Scientist: The target is a bacterial polymerase beta nucleotidyltransferase domain-containing protein: MERADLQKFIDDYCAGRSEIVACCLFGSYAAGKQRKGSDVDVAFLLDASVPRSHYFDQRLLYHNDLARLLRLDIHPVIMNDAGEVLLEQILGKGVTIFNRDPQQLSRFRAIRLAMIAEFAPYRNRMEEVLFRKYKEDPVHG

The starting minibinder is: SGEEQFEEFKELYERAKKMGKVEELKKLMREIIEELGEEKEYARLFLEALLEYVESDEAEAAAQ

The predicted pose of the binder on its target:
């Protein structure tokens, strides 16, 4: 199955499930390095209203549904509770293939990426450039 | 924490909105992203996520 066809099937699947905010392809399929029999690594961001106690069942549901639809080995991940190492792979090397809510996804990405790349140096530069005229004329002394 | 850092950004963005400097903020963010290059991939991705947040907030406001 071509990657473009795979993405269309997954996009349609996600569009039909209101609890899915976004979906990312990662691993070999995202890198274009898949071989025959490679797992399809797919990560789902669920709406904040979904209780954490449901994540295991949702992951199983997505596995079963997509494996049957695509006839491929599917490795689903729930992004909301993914460990830092796995999430770095998803956010760093993953490809977003479905995005119902750009604000929820961008917020999630910013929060989790801030744990890797600190904001303070960029905040300081932004404050200096945007608001520097409040420091333009310091009193002697 | 990442949530605290994101809230710091939101406060800065709200100040920029009140001062009419959102376009200057976005221009500066794009300049920093360009400066970071490939060697600081995660810092670049972080700033891109913040820029996407600003752009999505503007799009939502325009739709209301």
């Amino acid at each position: 199955m071509e990657r473009a066809d795979l993405q269309k099937f997954i996009d349609d699947y996600c569009a039909g499930r209101s609890e899915i905010v976004a979906c990312c392809l990662f691993g070999s399929y995202a890198a274009g390095k898949q071989r025959k029999g490679s797992d399809v690594d797919v990560a789902f961001l669920l709406d904040a209203s979904v209780p954490r106690s449901h994540y295991f069942d949702q992951r199983l549901l997505y596995h079963n549904d997509l494996a049957r639809l695509l006839r491929l080995d599917i490795h689903p991940v729930i992004m909301n509770d993914a460990g830092e190492v796995l999430l770095e792979q998803i956010l760093g090397k993953g490809v977003t293939i479905f995005n119902r809510d750009p604000q929820q996804l961008s917020r999630f990405r910013a929060i989790r990426l801030a744990m890797i790349a600190e904001f303070a140096p960029y905040r300081n530069r932004m404050e200096e450039v945007l608001f520097r005229k409040y420091k333009e004329d310091p009193v002697h002394g | 924490s990442g949530e605290e850092q994101f809230e710091e950004f939101k406060e800065l963005y709200e100040r920029a909105k009140k001062m009419g400097k959102v376009e200057e903020l976005k221009k500066l963010m794009r300049e920093i992203i360009e400066e970071l290059g490939e060697e600081k991939e995660y810092a670049r991705l972080f700033l891109e996520a913040l820029l996407e947040y600003v752009e999505s907030d503007e799009a939502e406001a325009a739709a209301q």

All structures and binding changes here are computed, not measured, and reflect how a structure prediction model rates each variant's interface.

What does the binder mutation K10→L do?

Colleague: It comes out ahead in the prediction and becomes the parent sequence. Neither side chain at this first-helix position keeps a steady target contact. Elsewhere, binder Y53 gains target Q103 while binder M19 loses target Y134. Leucine may favor the helix, but the contacts don't explain the gain.

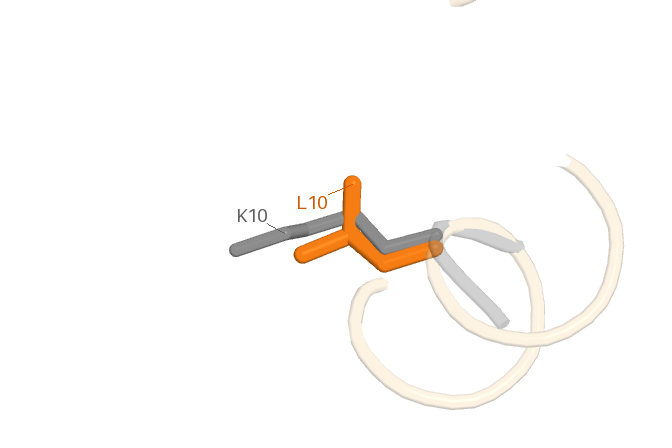
K10→L is shown with the old side chain gray and the new one orange, and no target residue, blue in these close-ups, is near enough to draw. Dashes in these pictures mark polar contacts in a single prediction; the discussion ignores those that don't recur across predictions.

Scientist: How about Y53→H, in the third helix?

Colleague: That candidate scores far below the parent sequence. Tyrosine lies against target Q103 and R107. Histidine hydrogen-bonds to target Q103 and S106 but loses R107, which suggests that the larger ring's contact is worth more than those bonds.

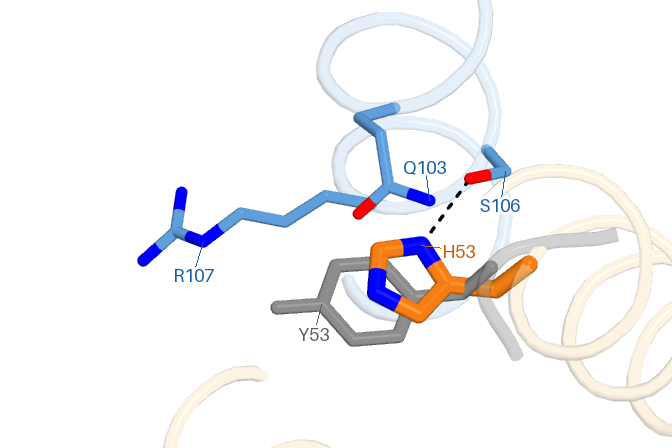
Y53→H is shown with target Q103, S106 and R107.

Scientist: And Q5→I + A43→L + A49→R?

Colleague: It is much less likely to bind, by the model, which finds no reliable placement for it. In the parent sequence, Q5 hydrogen-bonds to the target backbone, A43 touches target Y122, and A49 sits against target R109 and A110. Lost bonds, crowding or charge repulsion could each contribute, so no single mutation takes the blame.

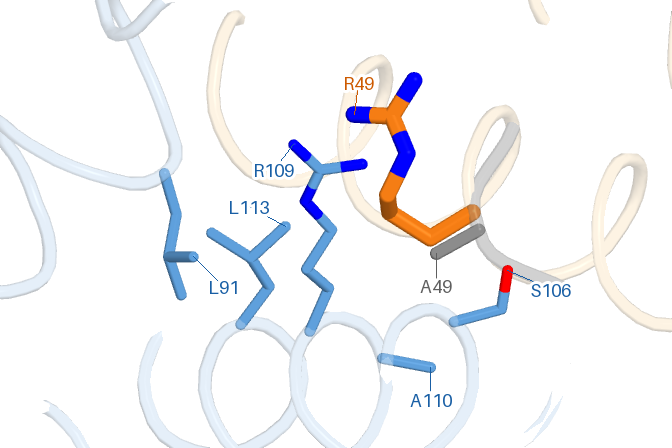
A49→R is shown with target residues including R109, A110 and L113.

Scientist: What happens with I32→Q, in the second helix?

Colleague: It falls far behind in the prediction. Isoleucine touches target Y122 and R125, whereas glutamine keeps only Y122. A nonpolar side chain probably suits the ring and the arginine's hydrocarbon stem better than an amide does.

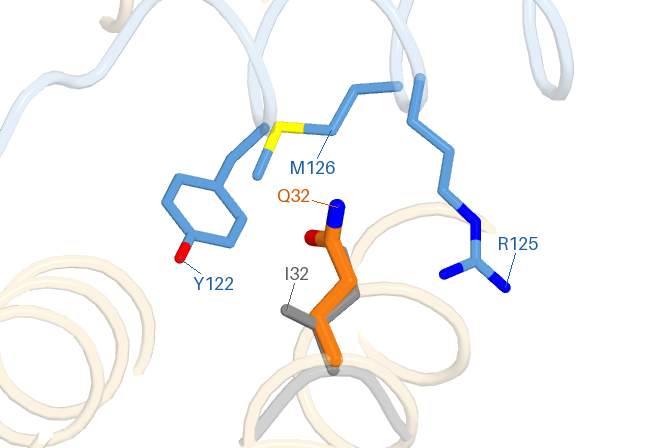
I32→Q is shown with target Y122, R125 and M126.

Scientist: What about F9→L, in the first helix?

Colleague: It scores far below the parent sequence. Phenylalanine rests against target F119, and with leucine the model cannot settle on a binding arrangement. The smaller side chain may fail to fill the space beside that ring.

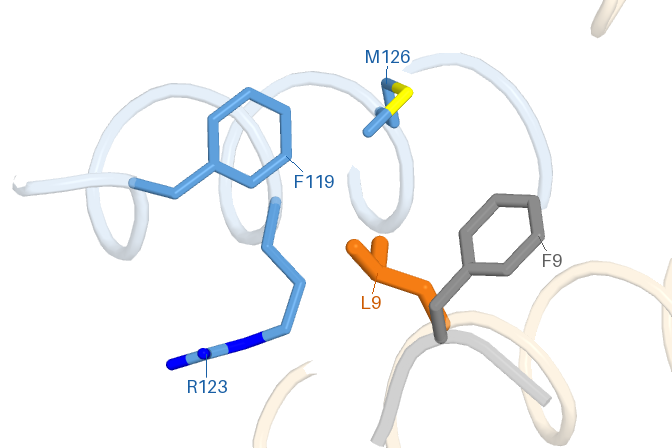
F9→L is shown with target F119, R123 and M126.

Scientist: How does R15→Q fare, further along that helix?

Colleague: By the model, it is less likely to bind. Both side chains touch target F131, while binder Y42 loses target E88. Arginine's length or charge may help, though the local contacts leave the cause open.

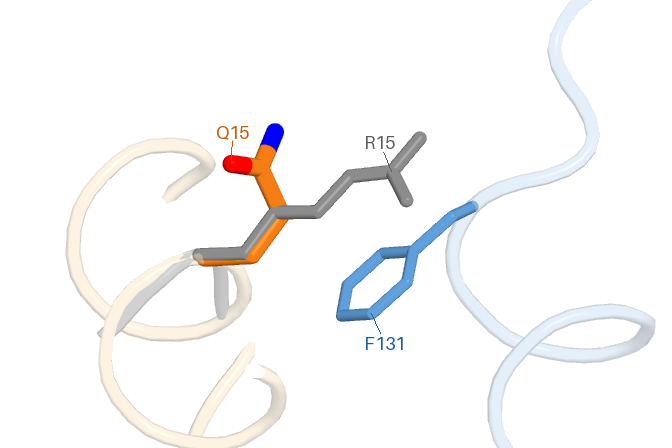
R15→Q is shown with target F131.

Scientist: What do Q5→K + A16→V + A61→E do together?

Colleague: They come out behind in the prediction. Lysine keeps glutamine's hydrogen bond to the backbone of target A114 and trades the one to F119 for A117. Position 16 touches target F131 either way, and 61 has no steady contact. Binder R15 gains a salt bridge to target E127, but binder L12, Y42 and L50 lose target R123, E88 and F119, respectively. The mutations' separate effects are unknown.

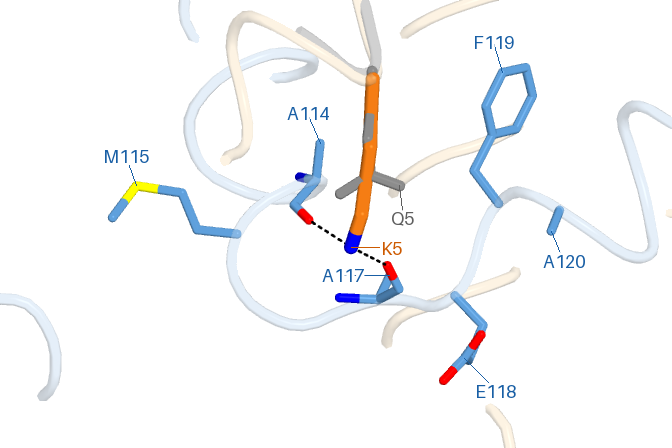
Q5→K is shown with target residues including A114, A117 and F119.

Scientist: And Y42→I, in the third helix?

Colleague: That candidate scores far below the parent sequence. Tyrosine spans target E88 and I116, while isoleucine reaches only I116. A new salt bridge between binder E52 and target R109 doesn't compensate, so the ring's reach seems to matter.

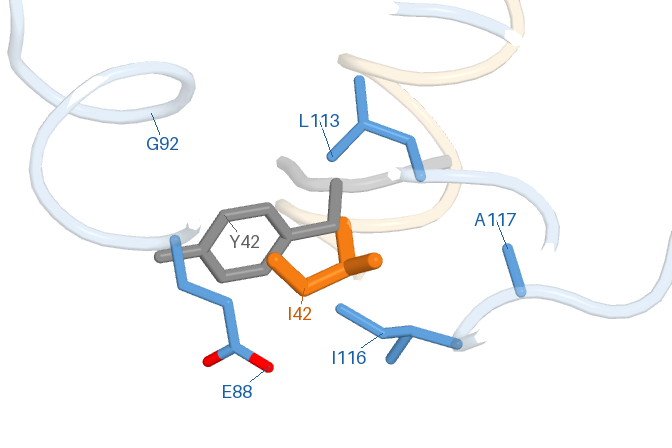
Y42→I is shown with target residues including E88 and I116.

Scientist: What does M19→I do, late in the first helix?

Colleague: The model makes it less likely to bind. Both residues touch target F131, and binder R15 gains a salt bridge to target E127, so the contacts don't account for the drop. Flexible methionine may simply fit better than branched isoleucine.

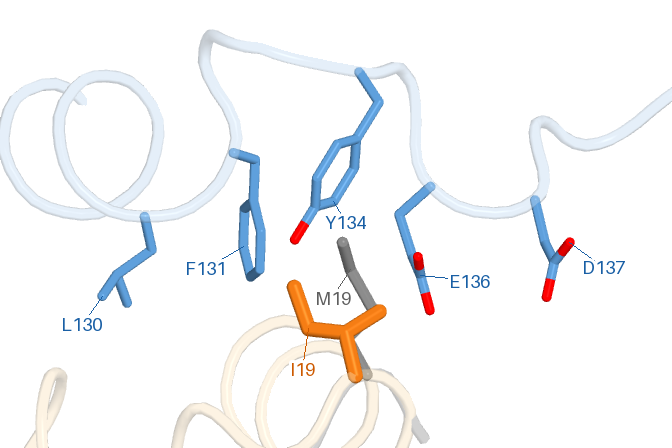
M19→I is shown with target residues including L130, F131 and Y134.

Scientist: How about G2→L, near the binder's N-terminus?

Colleague: It comes out far behind, with no dependable predicted placement. Glycine only grazes target I111, A114 and M115. There may be no room for a bulky side chain so close to that helix.

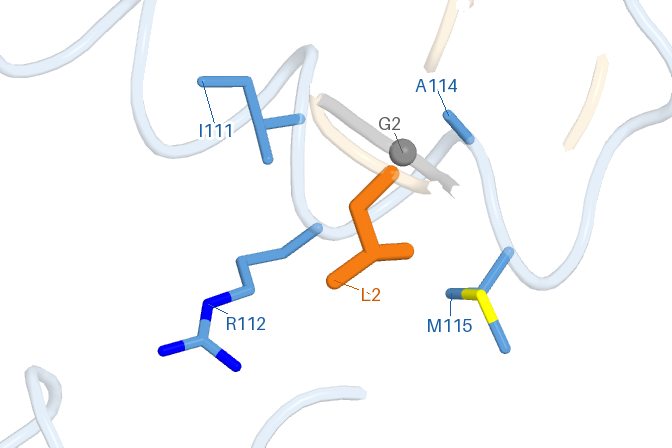
G2→L is shown with target I111, R112, A114 and M115.

Scientist: What happens with A43→D, in the third helix?

Colleague: It scores above the parent sequence and takes its place. Alanine merely touches target Y122. Aspartate keeps that contact and adds a hydrogen bond to it, plausibly because a short carboxylate is a good partner for the tyrosine hydroxyl.

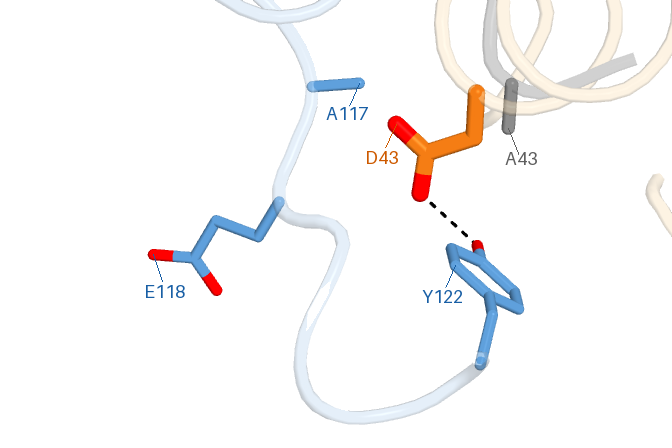
A43→D is shown with target A117, E118 and Y122.

Scientist: And Q5→K + K21→M + S56→A?

Colleague: This candidate is more likely to bind, by the model, and all three mutations enter the parent sequence. K5 again bonds to the backbone of target A114 and A117. In the second helix, K21's hydrogen bond to the backbone of target L130 gives way to methionine nestling against L130, K133 and Y134. Position 56 touches target P102 and Q103 either way, and binder D43 gains a bond to the backbone of target E118. Methionine's broader contact is a plausible contributor, but nothing isolates it, and Q5→K also appeared in a losing combination.

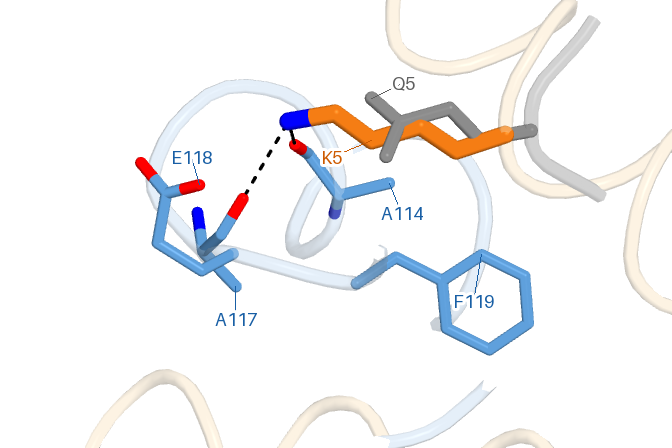
Q5→K is shown with target A114, A117, E118 and F119.

Scientist: What about F9→Y?

Colleague: It falls far behind in the prediction. Tyrosine keeps the contact with target F119, adds R123 and M126, and hydrogen-bonds to the backbone of F119 and R123. Meanwhile, binder K5 loses its bond to target A117. Together with the leucine result, this suggests a site fitted closely to phenylalanine, where extra contacts need not help.

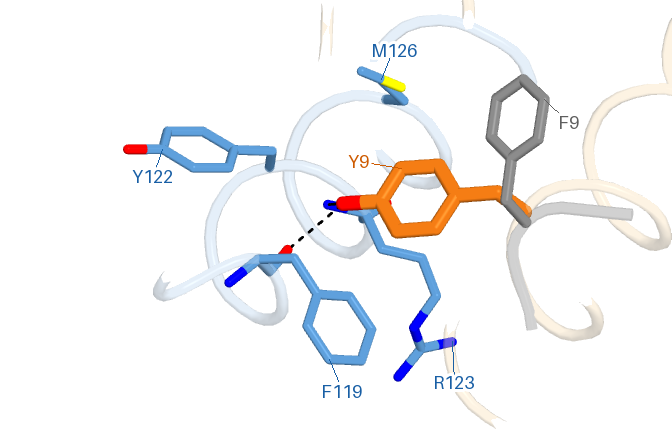
F9→Y is shown with target F119, Y122, R123 and M126.

Scientist: How does E11→K + M21→K + D43→H fare?

Colleague: It scores far below the parent sequence. Position 11 has no steady target contact either way. Lysine at 21 regains its backbone bond to target L130 but gives up methionine's wider contact. Histidine keeps the backbone bond to target E118 and touches A117, but loses the hydrogen bond to Y122. Either loss could matter, as could the shift toward positive charge.

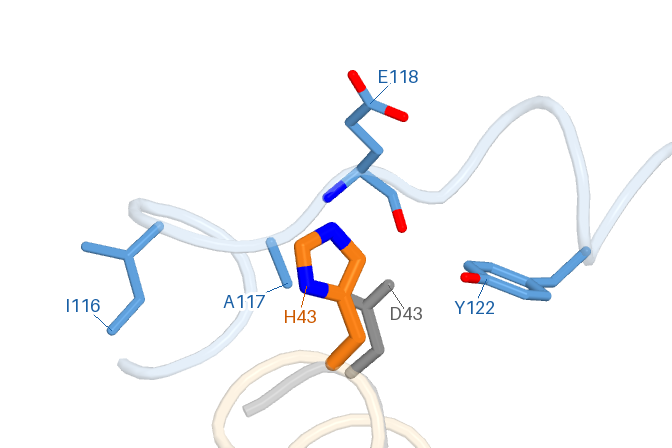
D43→H is shown with target I116, A117, E118 and Y122.

Scientist: And L47→Y, in the third helix?

Colleague: It comes out about level in the prediction, so the parent sequence stays. Leucine touches target Y122, and tyrosine adds F119 and a backbone bond to E118. However, binder D43 and L36 lose their bond and contact with target Y122, and binder I32 loses target R125. Gains and losses may cancel.

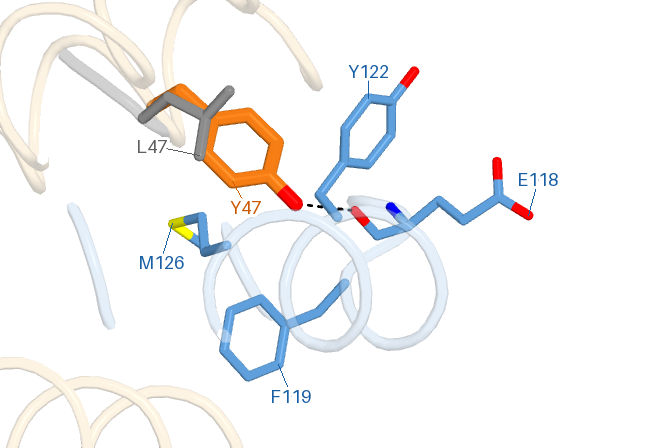
L47→Y is shown with target E118, F119, Y122 and M126.

Scientist: What does E52→P do in that helix?

Colleague: It is far less likely to bind, by the model. Glutamate only brushes target S106 and R109, and proline brushes just S106. Proline lacks the backbone NH that a helix needs, so it probably distorts the segment carrying binder A49 and Y53.

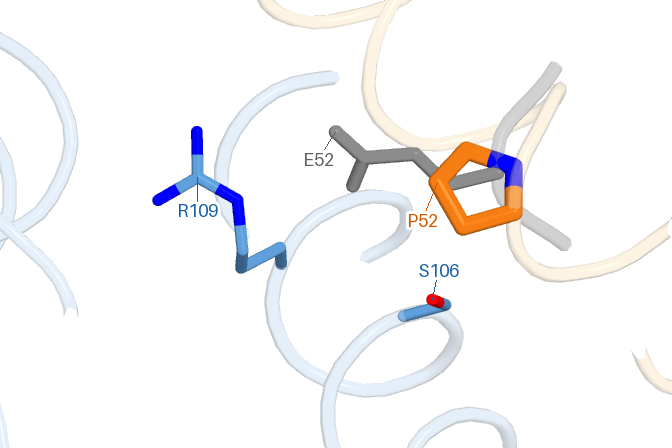
E52→P is shown with target S106 and R109.

Scientist: How about E8→D, in the first helix?

Colleague: It scores about the same and isn't kept. Both acids touch target F119, so the shorter one apparently suffices. Elsewhere, binder R15 pairs with target E127, while binder M21 loses target K133.

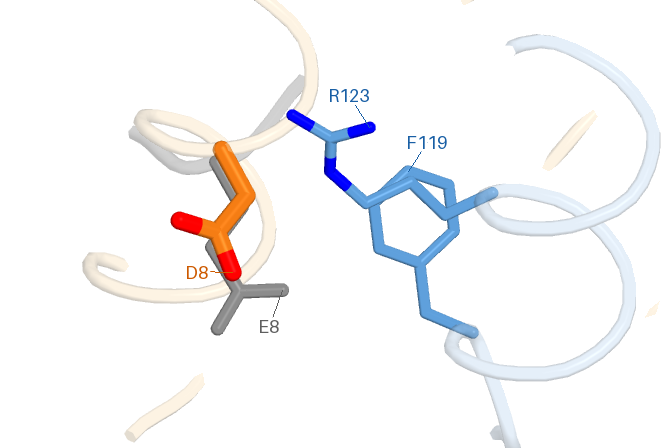
E8→D is shown with target F119 and R123.

Scientist: What happens with L45→Y, in the third helix?

Colleague: The model finds it about as likely to bind, and leucine stays. Tyrosine keeps leucine's contacts with target G92 and L113 and adds K93, while binder M21 again loses target K133. There seems to be room for a ring, but no net reward.

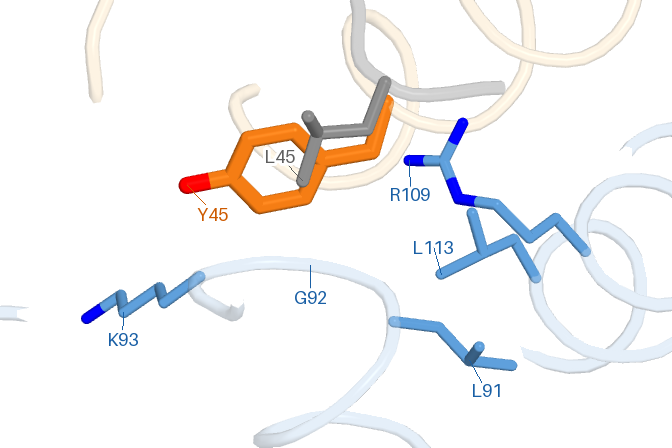
L45→Y is shown with target residues including G92, K93 and L113.

Scientist: And L12→V, in the first helix?

Colleague: It roughly ties in the prediction, leaving the parent sequence unchanged. Leucine touches target M126 and F131, valine only M126. Binder R15 and M19 also lose F131, but binder F9 gains target M126 and M19 gains target L130, which may compensate.

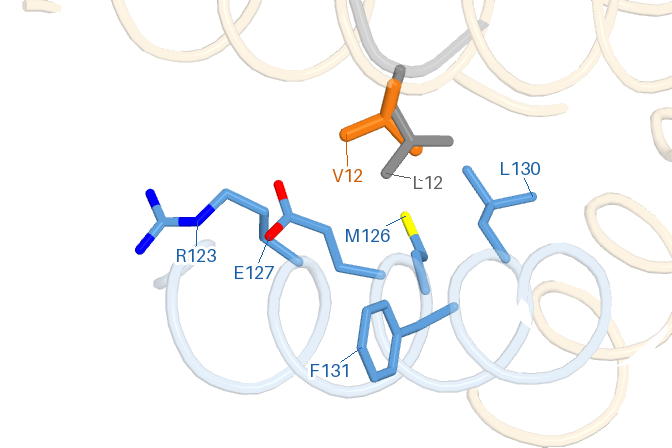
L12→V is shown with target residues including M126, L130 and F131.

Scientist: Which design is best overall?

Colleague: The one carrying Q5→K + K10→L + K21→M + A43→D + S56→A. It scores far above the start, with a confidently predicted interface.

Its sequence is: SGEEKFEEFLELYERAKKMGMVEELKKLMREIIEELGEEKEYDRLFLEALLEYVEADEAEAAAQ

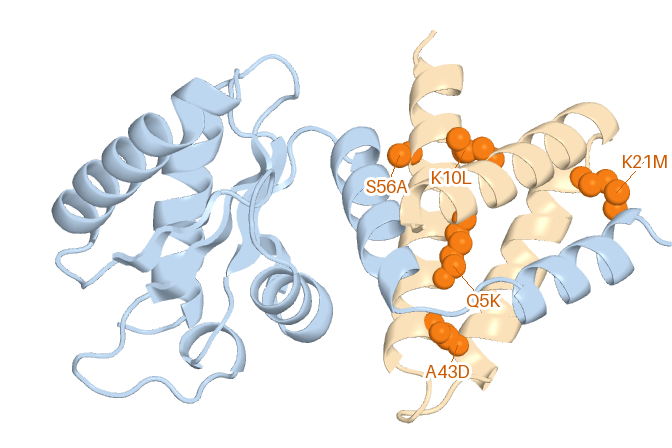
The final complex shows the target in pale blue and the binder in pale orange, with side chains that differ from the start as orange spheres.

Scientist: What does this target want from a binder?

Colleague: The predictions favor a largely nonpolar face with well-fitted rings: binder F9 against target F119, Y42 against target I116, and Y53 against target Q103 and R107. Binder F6 and F46 also cover the target helix around A110, though neither was varied.

Around target Y122, they favor nonpolar isoleucine at binder position 32 and a hydrogen-bonding aspartate at 43. Near target F131, binder R15 and M19 are preferred to the alternatives tried. Binder L10 helps without steady contact, while K5, M21 and A56 are supported only as a group. Binder positions 8, 12, 45 and 47 tolerate the replacements tried.

The predictions argue against bulk at binder position 2, proline at 52, smaller replacements for the rings at 9, 42 and 53, and an added hydroxyl at 9. Extra hydrogen bonds or salt bridges don't by themselves improve predicted binding.